Biochemist: The minibinder covers a patch of strands and a neighbouring loop on a META domain-containing protein from Corynebacterium.

The target sequence is: MSIRALTAGALVVSALLLQGCSSAVSPVDTWGDDGPGRPQLTLSGDGRVSGTDGCNRLMGSWEEIDGTIELSEFASTLMACEGVDTWLSGARSLEIDGDTMHVFDGGGQELGTLGRS

The starting binder is: MLKVFKYEFKDEFEMFEEIKKWQKFLKENNIAFPPDPEYDYYALIDVDDEDDGKGGKKYYLYVYFYKRKKKNQ

Predicted starting complex, target first:
């Protein structure tokens, strides 16, 4: 009968608690892929957001409210691009889950996701 | 194409404030984007930039106005 086997169990519990404490993430980063026709957003520490929906350039502001990132309506260039899905232009709020940004319209419908660059 | 307006800025944020004014103007005057059969006119808004030779940038705003071609009238 070995009491020392119980100490290994306690170390596993401690590791799980540390993982829970490290879940805070910063929205200030670039999200999405670089390249033509690809959606991308950059959130700045001064509350600005800029990027592209793959066709048009976007600019606005962001504010974090109760764990949700709220966006202003984007100011946008107005060019037509055949074959480009411009879904990001409809974004009104964001939710971050690690390296994945979930993007929602004004009605709360998820439009898509962007990976942290 | 009916008309093109060209603007220069030293600040990208300032350029996008002008874009916001144009978007409001287009809505208020029934100028479409994209082209729409219900409207006689449409506009495009495009931007560009270049280095200014001093470590900064110049930003260019282009607003294009068109009369929509009507099919077989």
């Amino acid at each position: 009968m070995s009491i020392r086997a119980l100490t290994a169990g306690a170390l596993v519990v401690s590791a799980l608690l540390l993982q829970g404490c490290s879940s805070a993430v910063s929205p200030v980063d670039t999200w999405g892929d670089d390249g033509p026709g690809r959606p991308q957003l950059t959130l700045s520490g001064d509350g600005r957001v800029s990027g592209t929906d793959g066709c048009n350039r976007l600019m606005g502001s962001w504010e974090e409210i109760d764990g949700t990132i709220e966006l202003s309506e984007f100011a946008s260039t107005l060019m037509a691009c055949e074959g480009v899905d411009t879904w990001l232009s409809g974004a009104r709020s964001l939710e971050i889950d690690g390296d994945t940004m979930h993007v929602f319209d004004g009605g709360g419908q998820e439009l898509g996701t962007l990976g942290r660059s | 194409m009916l008309k093109v307006f060209k603007y220069e800025f030293k600040d990208e944020f300032e350029m996008f404030e002008e874009i916001k004014k144009w978007q409001k103007f287009l809505k208020e005057n029934n100028i479409a984007f994209p082209p729409d059969p219900e409207y006689d006119y449409y506009a495009l808004i495009d931007v560009d930039d270049e280095d200014d030779g001093k470590g900064g940038k110049k930003y260019y705003l282009y607003v294009y106005f068109y009369k929509r071609k009507k099919k077989n009238q």

How do they meet?

Structural biologist: The binder's first helix lies across target R48, R57 and M59 on the strands and reaches A75 and S76 in the loop. Its second strand and one of its loops meet target T77, L78 and M79. Every structure and binding outcome here is computed rather than measured.

Biochemist: In the binder's helix, E12 forms a salt bridge with target R57 and touches M59, while F13 rests on target R48. Does the E12Y, F13L variant gain or lose predicted affinity?

Structural biologist: It loses a great deal, and no reliable binding pose emerges. Losing the charge pair or the phenylalanine ring could be responsible, but this variant cannot separate them.

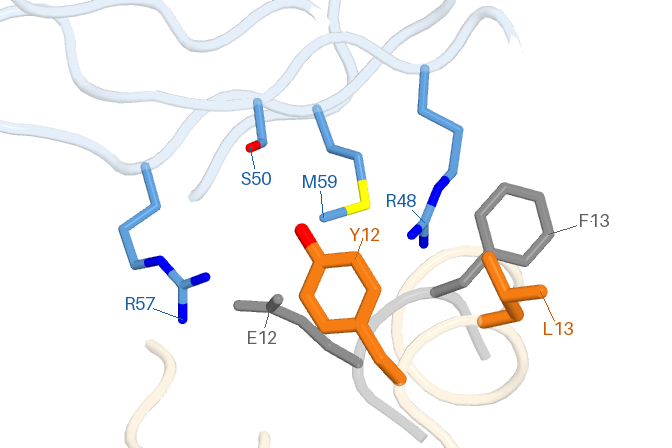
E12Y and F13L overlaid on the earlier pose, with old side chains gray, new ones orange, and target R48, R57 and M59 blue. Here and below, any dashes link polar atoms that lie close in one sampled model; a bond that most other predictions lack is treated as absent in the text.

Biochemist: Binder I19, in the helix, grazes target S76 and T77. Binder I45, in the second strand, lies against target T77 and L78, with a backbone-to-backbone hydrogen bond to L78. Should I19V with I45D count as a predicted gain of binding?

Structural biologist: No, predicted binding falls sharply, and the binder cannot be placed with confidence. I suspect the cost of burying a charge beside target L78, though neither substitution is isolated here.

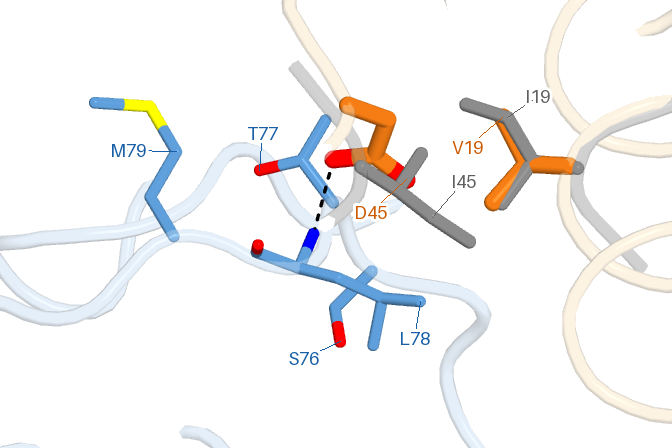
I19V and I45D beside target S76, T77 and L78.

Biochemist: F16, on the binder's helix, nestles among target R57, M59 and A75. Is F16Y expected to engage the target more strongly?

Structural biologist: No, far less strongly, with no trustworthy pose predicted. Tyrosine adds only a hydroxyl, so the site may lack room or a hydrogen-bond partner at the ring's tip.

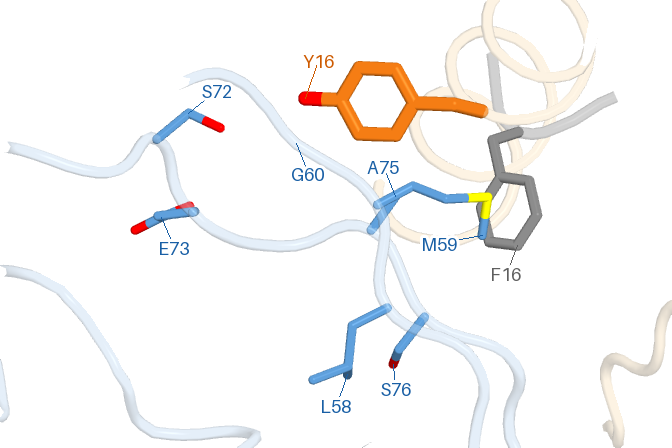
F16Y with target M59, G60, E73 and A75.

Biochemist: One turn along, binder K20 just brushes target A75. After K20R, is the binder predicted to bind more or less avidly?

Structural biologist: More avidly, it seems, so K20R is carried forward in the best design so far. The arginine lies against target A75 and hydrogen-bonds to the backbone of target E73. Its longer reach and guanidinium group probably allow a bond that lysine misses.

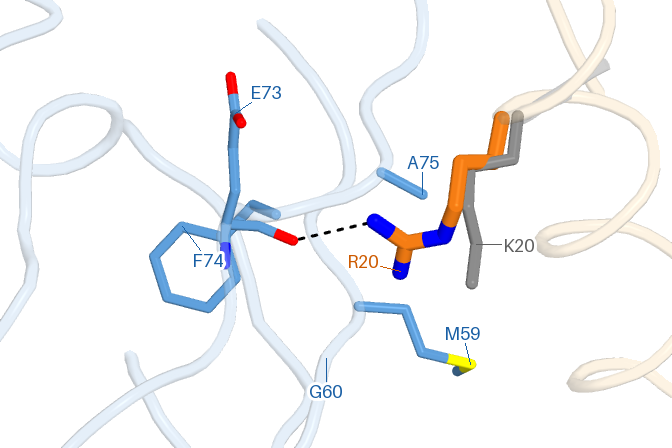
K20R near target E73, F74 and A75.

Biochemist: Back to binder F16 and its seat on target R57, M59 and A75. Does F16E gain or lose predicted affinity against that new best?

Structural biologist: It loses heavily in the prediction. The glutamate forms a salt bridge with target R48 and still touches M59 and A75. Binder I19 and V47 pick up target M59 and R57 respectively, but binder E12 and F13 come off M59. A charge pair apparently cannot replace the ring's nonpolar surface.

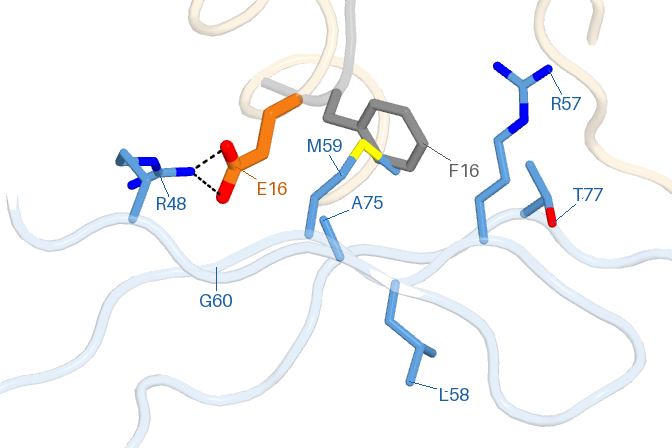
F16E among target R48, R57, M59 and A75.

Biochemist: Binder R20 bonds to the target's E73 backbone and touches A75. Is R20N a gain-of-binding variant in the predictions?

Structural biologist: No, it shows a large predicted loss and no dependable pose. Asparagine can donate hydrogen bonds, but it is short and neutral. Since lysine and arginine both support a pose, length or positive charge probably matters.

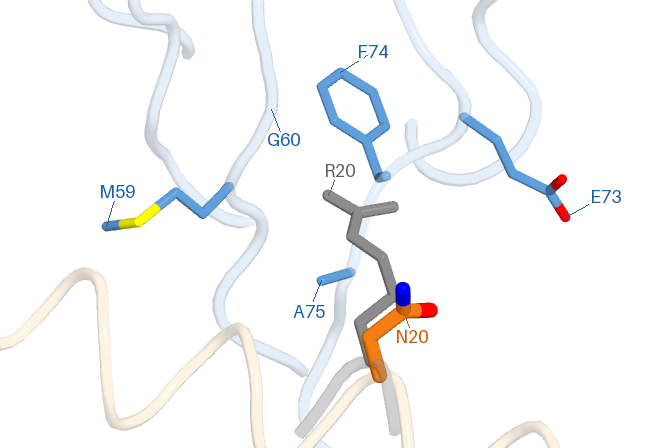
R20N near target E73, F74 and A75.

Biochemist: In the best design so far, the helix's F13 leans on target R48 and M59. Will F13E let the modelled binder engage more strongly?

Structural biologist: No, it is predicted to engage less strongly. The glutamate makes a salt bridge with target R48 but gives up M59. A ring covering both side chains seems worth more than a charge pair that must compete with water.

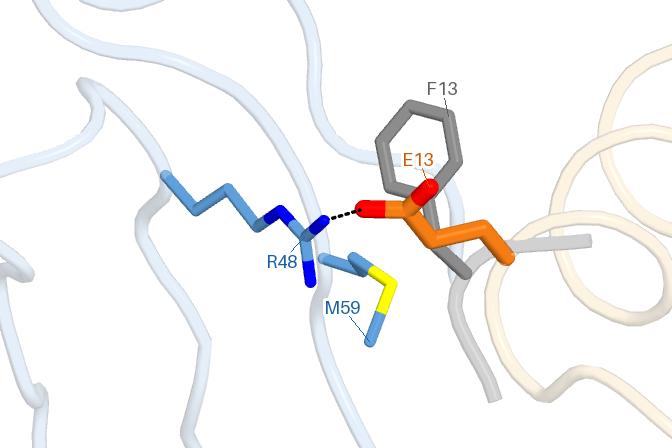
F13E beside target R48 and M59.

Biochemist: On the binder's strand, I45 contacts target T77 and L78 and pairs with the L78 backbone, while D46 touches target M79. After I45F with D46W, is predicted binding more or less avid?

Structural biologist: Much less avid, it seems, and the prediction settles on no convincing complex. Either larger side chain might keep the strand from lying against the target loop.

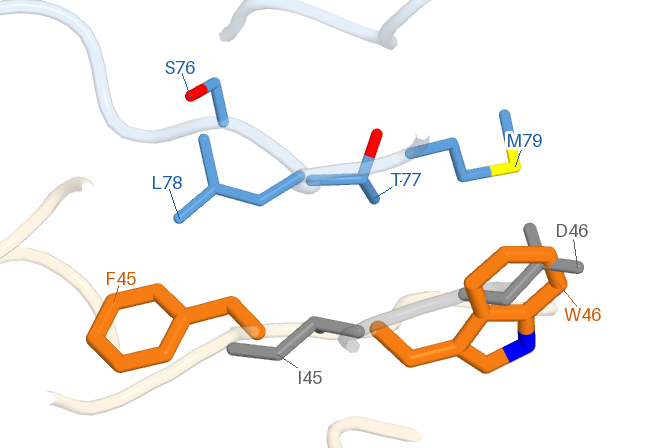
I45F and D46W along target T77, L78 and M79.

Biochemist: Q23, in the binder's helix, hydrogen-bonds to the target's S76 backbone. F33, in a binder loop, covers target L78 and M79. Does Q23K with F33V gain or lose computed affinity?

Structural biologist: Neither; predicted affinity is about the same, and the pair is not kept. Both new side chains touch target L78 and give up their other contacts, and binder I45 leaves target T77. Meanwhile binder D11 gains a salt bridge with target R48, and binder F13 and F16 reach target G60 and S76 respectively. These gains may offset the losses.

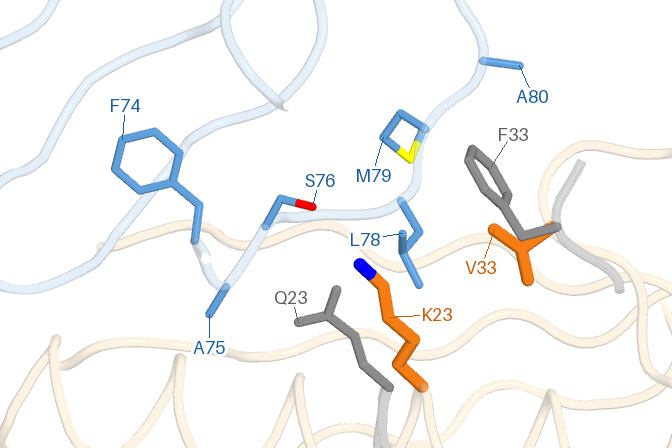
Q23K and F33V around target S76, L78 and M79.

Biochemist: Now take I45F alone, where the binder's isoleucine meets target T77 and L78. Should that be considered a predicted gain of binding?

Structural biologist: No, predicted binding drops steeply, again without a reliable pose, so it needs no help from D46W to do so. The rigid ring may crowd the target loop and prevent the backbone hydrogen bond to L78.

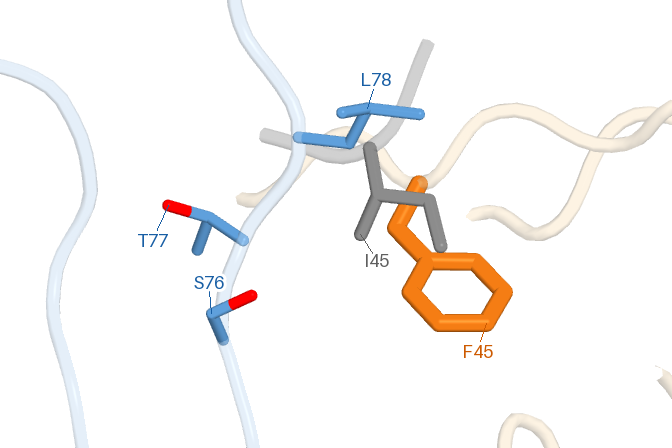
I45F beside target S76, T77 and L78.

Biochemist: F16W enlarges the binder ring that sits on target R57, M59 and A75. Is it expected to engage more strongly?

Structural biologist: No, less strongly in the prediction. Tryptophan keeps those partners and adds target S76, while binder R20 bonds to the target's M59 backbone and binder Q23 reaches target A75. However, binder E12 and F13 lose target M59, and binder I19 loses target S76. The extra bulk probably shifts how the helix sits.

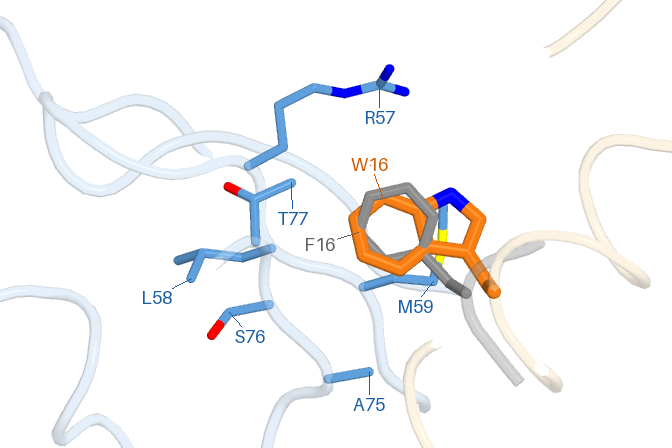
F16W among target R57, M59, A75 and S76.

Biochemist: Binder D46 rests against target M79. After D46W alone, does the modelled binder hold on more or less avidly?

Structural biologist: Less avidly, the prediction suggests. Tryptophan still touches only target M79, and binder Q23 gains contact with target A75 and S76. These contacts do not explain the loss.

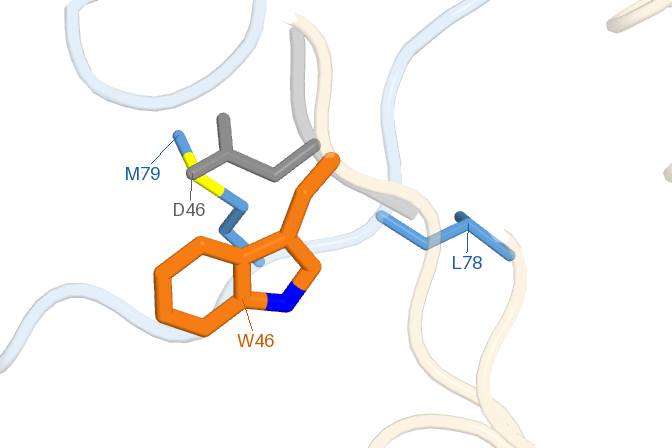
D46W next to target L78 and M79.

Biochemist: Binder E12 pairs with target R57 and touches M59, and binder I45 lies along target T77 and L78. Does E12Y with I45M gain or lose predicted affinity?

Structural biologist: It loses much of its predicted affinity, and the binder's placement becomes uncertain. The missing salt bridge could be the cause, as could exchanging a branched, strand-favoring isoleucine for flexible methionine.

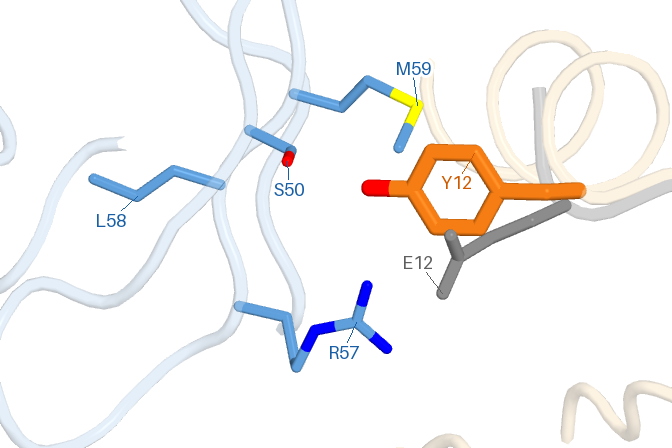
E12Y overlaid on the earlier pose, near target R57 and M59.

Biochemist: L44, on the binder's second strand, contacts target M79, while K71, in a loop near the binder's C-terminus, has no consistent target contact. Would you call L44Y with K71P a predicted gain-of-binding variant?

Structural biologist: Yes, the predicted gain is large, and both join K20R in the best design so far. Yet the tyrosine only skims target L78 and M79, and the proline makes no lasting contact, so the interface offers little explanation. Either might steady the binder's own conformation, but neither can be credited alone.

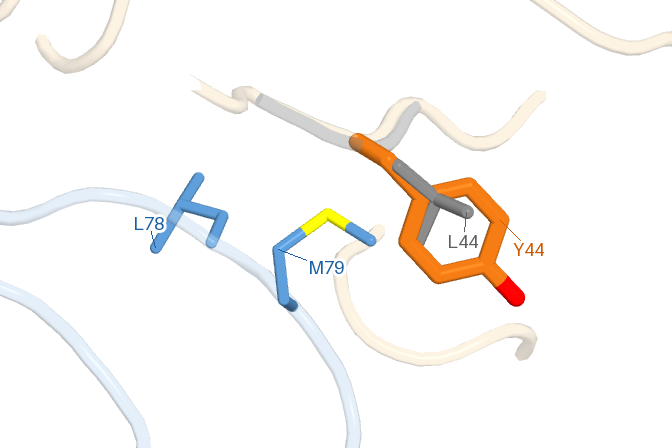
L44Y beside target L78 and M79.

Biochemist: In that design, binder I19 touches target S76, and binder F33 covers target L78 and M79. Will I19L with F33W give stronger predicted engagement?

Structural biologist: No, it is predicted to be weaker. Both keep their partners, leucine adds target T77, and tryptophan hydrogen-bonds to the target's L78 backbone. But binder I45 loses target T77. The new side chains may nudge the strand aside, although that contact also disappears in the neutral Q23K, F33V variant.

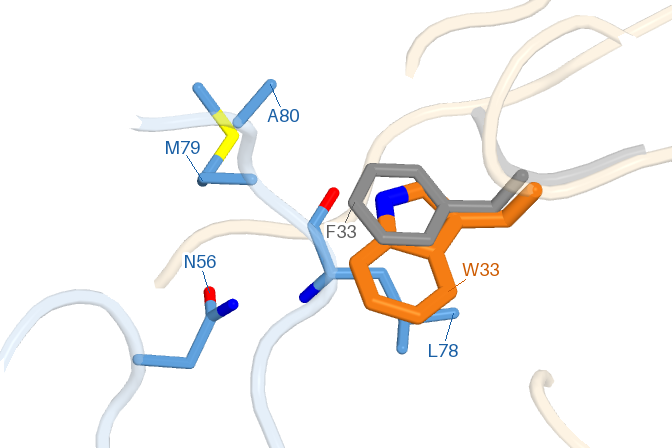
F33W with target L78, M79 and A80.

Biochemist: Binder E12 has its salt bridge to target R57 and contact with M59, and binder D46 touches target M79. After E12Y with D46E, is computed binding more or less avid?

Structural biologist: Less avid, by the prediction. Tyrosine keeps target M59 and hydrogen-bonds to R57, the glutamate keeps target M79, and binder R20 loses its bond to target E73. Every variant containing E12Y has fared worse, which suggests the charge matters, though each carries another substitution.

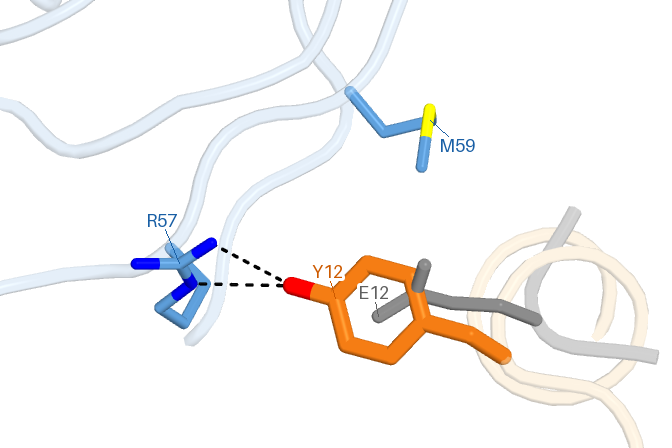
E12Y beside target R57 and M59.

Biochemist: P34, in the binder's loop, makes no persistent contact with the target. Does P34L gain or lose affinity in the prediction?

Structural biologist: Predicted affinity falls a long way. Leucine reaches target A80, while binder F33 slips off target M79. The neutral Q23K, F33V variant also lacks that M79 contact, so the likelier cause is losing the proline's restraint on the loop's shape.

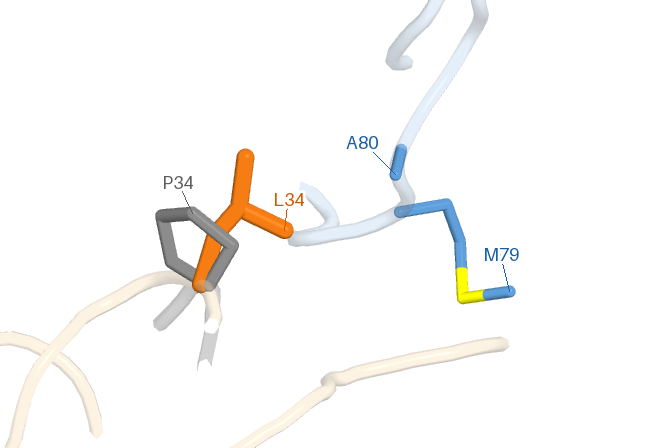
P34L near target M79 and A80.

Biochemist: Binder Q23 now touches target A75 as well as bonding to the S76 backbone. Should Q23F be considered a predicted gain of binding?

Structural biologist: No, it is predicted to lose binding. The ring lies on target S76 and L78 but cannot make the hydrogen bond. Binder F16 gains target S76, while binder I19 loses it and binder I45 leaves target T77. Lysine is tolerated without that bond, at least alongside F33V, so the ring's bulk or nonpolar character may be the trouble.

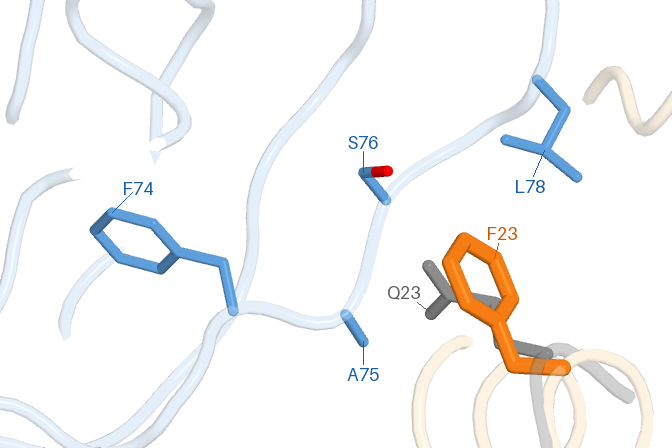
Q23F among target A75, S76 and L78.

Biochemist: Binder I19 sits against target S76. After I19V alone, is the binder expected to bind more or less avidly?

Structural biologist: Apparently neither; predicted binding looks unchanged, and isoleucine stays. Valine touches target A75 and S76, and binder F16 gains target T77, so the smaller branched side chain seems adequate. That points to I45D as the problem in the earlier pair, although the background differs.

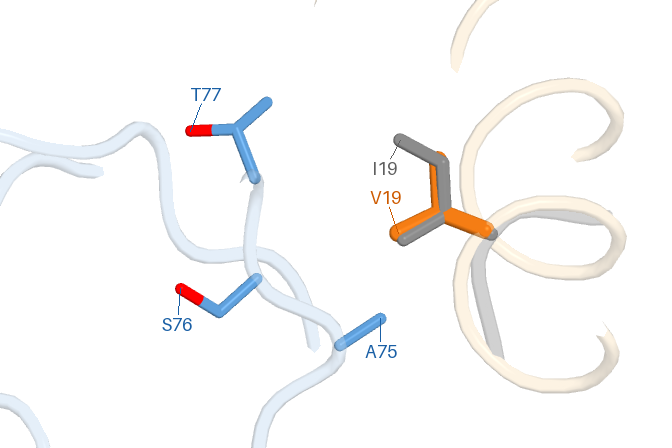
I19V beside target A75, S76 and T77.

Biochemist: Which design comes out best overall?

Structural biologist: The one carrying K20R, L44Y and K71P. It is predicted to bind far better than the start, with a confidently modelled interface that also includes a salt bridge from binder K27 to target E73.

Its sequence is: MLKVFKYEFKDEFEMFEEIRKWQKFLKENNIAFPPDPEYDYYAYIDVDDEDDGKGGKKYYLYVYFYKRKKPNQ

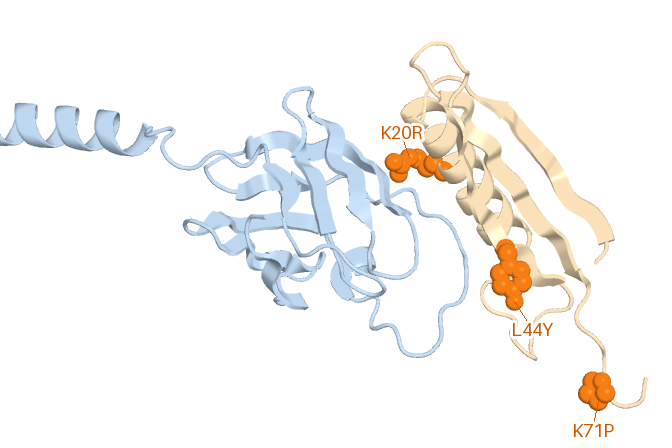
The whole final complex, with the target pale blue, the binder pale orange, and the K20R, L44Y and K71P side chains as orange spheres.

Biochemist: What does this target want from a binder, then?

Structural biologist: On the binder's helix, the predictions favor phenylalanines at 13 and 16, covering target M59 and the nearby arginines. Around them they favor polar partners: arginine at 20 for the target's E73 backbone, probably glutamate at 12 for target R57, and glutamine over phenylalanine at 23. Either isoleucine or valine suits 19. Against target T77 to M79, they favor binder I45 with its backbone hydrogen bond, D46 over tryptophan, and F33 followed by P34. Binder Y44 and P71 are supported only as a pair.

The predictions argue against trading the helix's rings for salt bridges to target R48, adding a hydroxyl or bulk at binder position 16, placing a short neutral residue at 20, or putting a ring, and probably a charge, at 45. They seem to reward side chains that fit the existing pose more than larger ones that merely add contacts.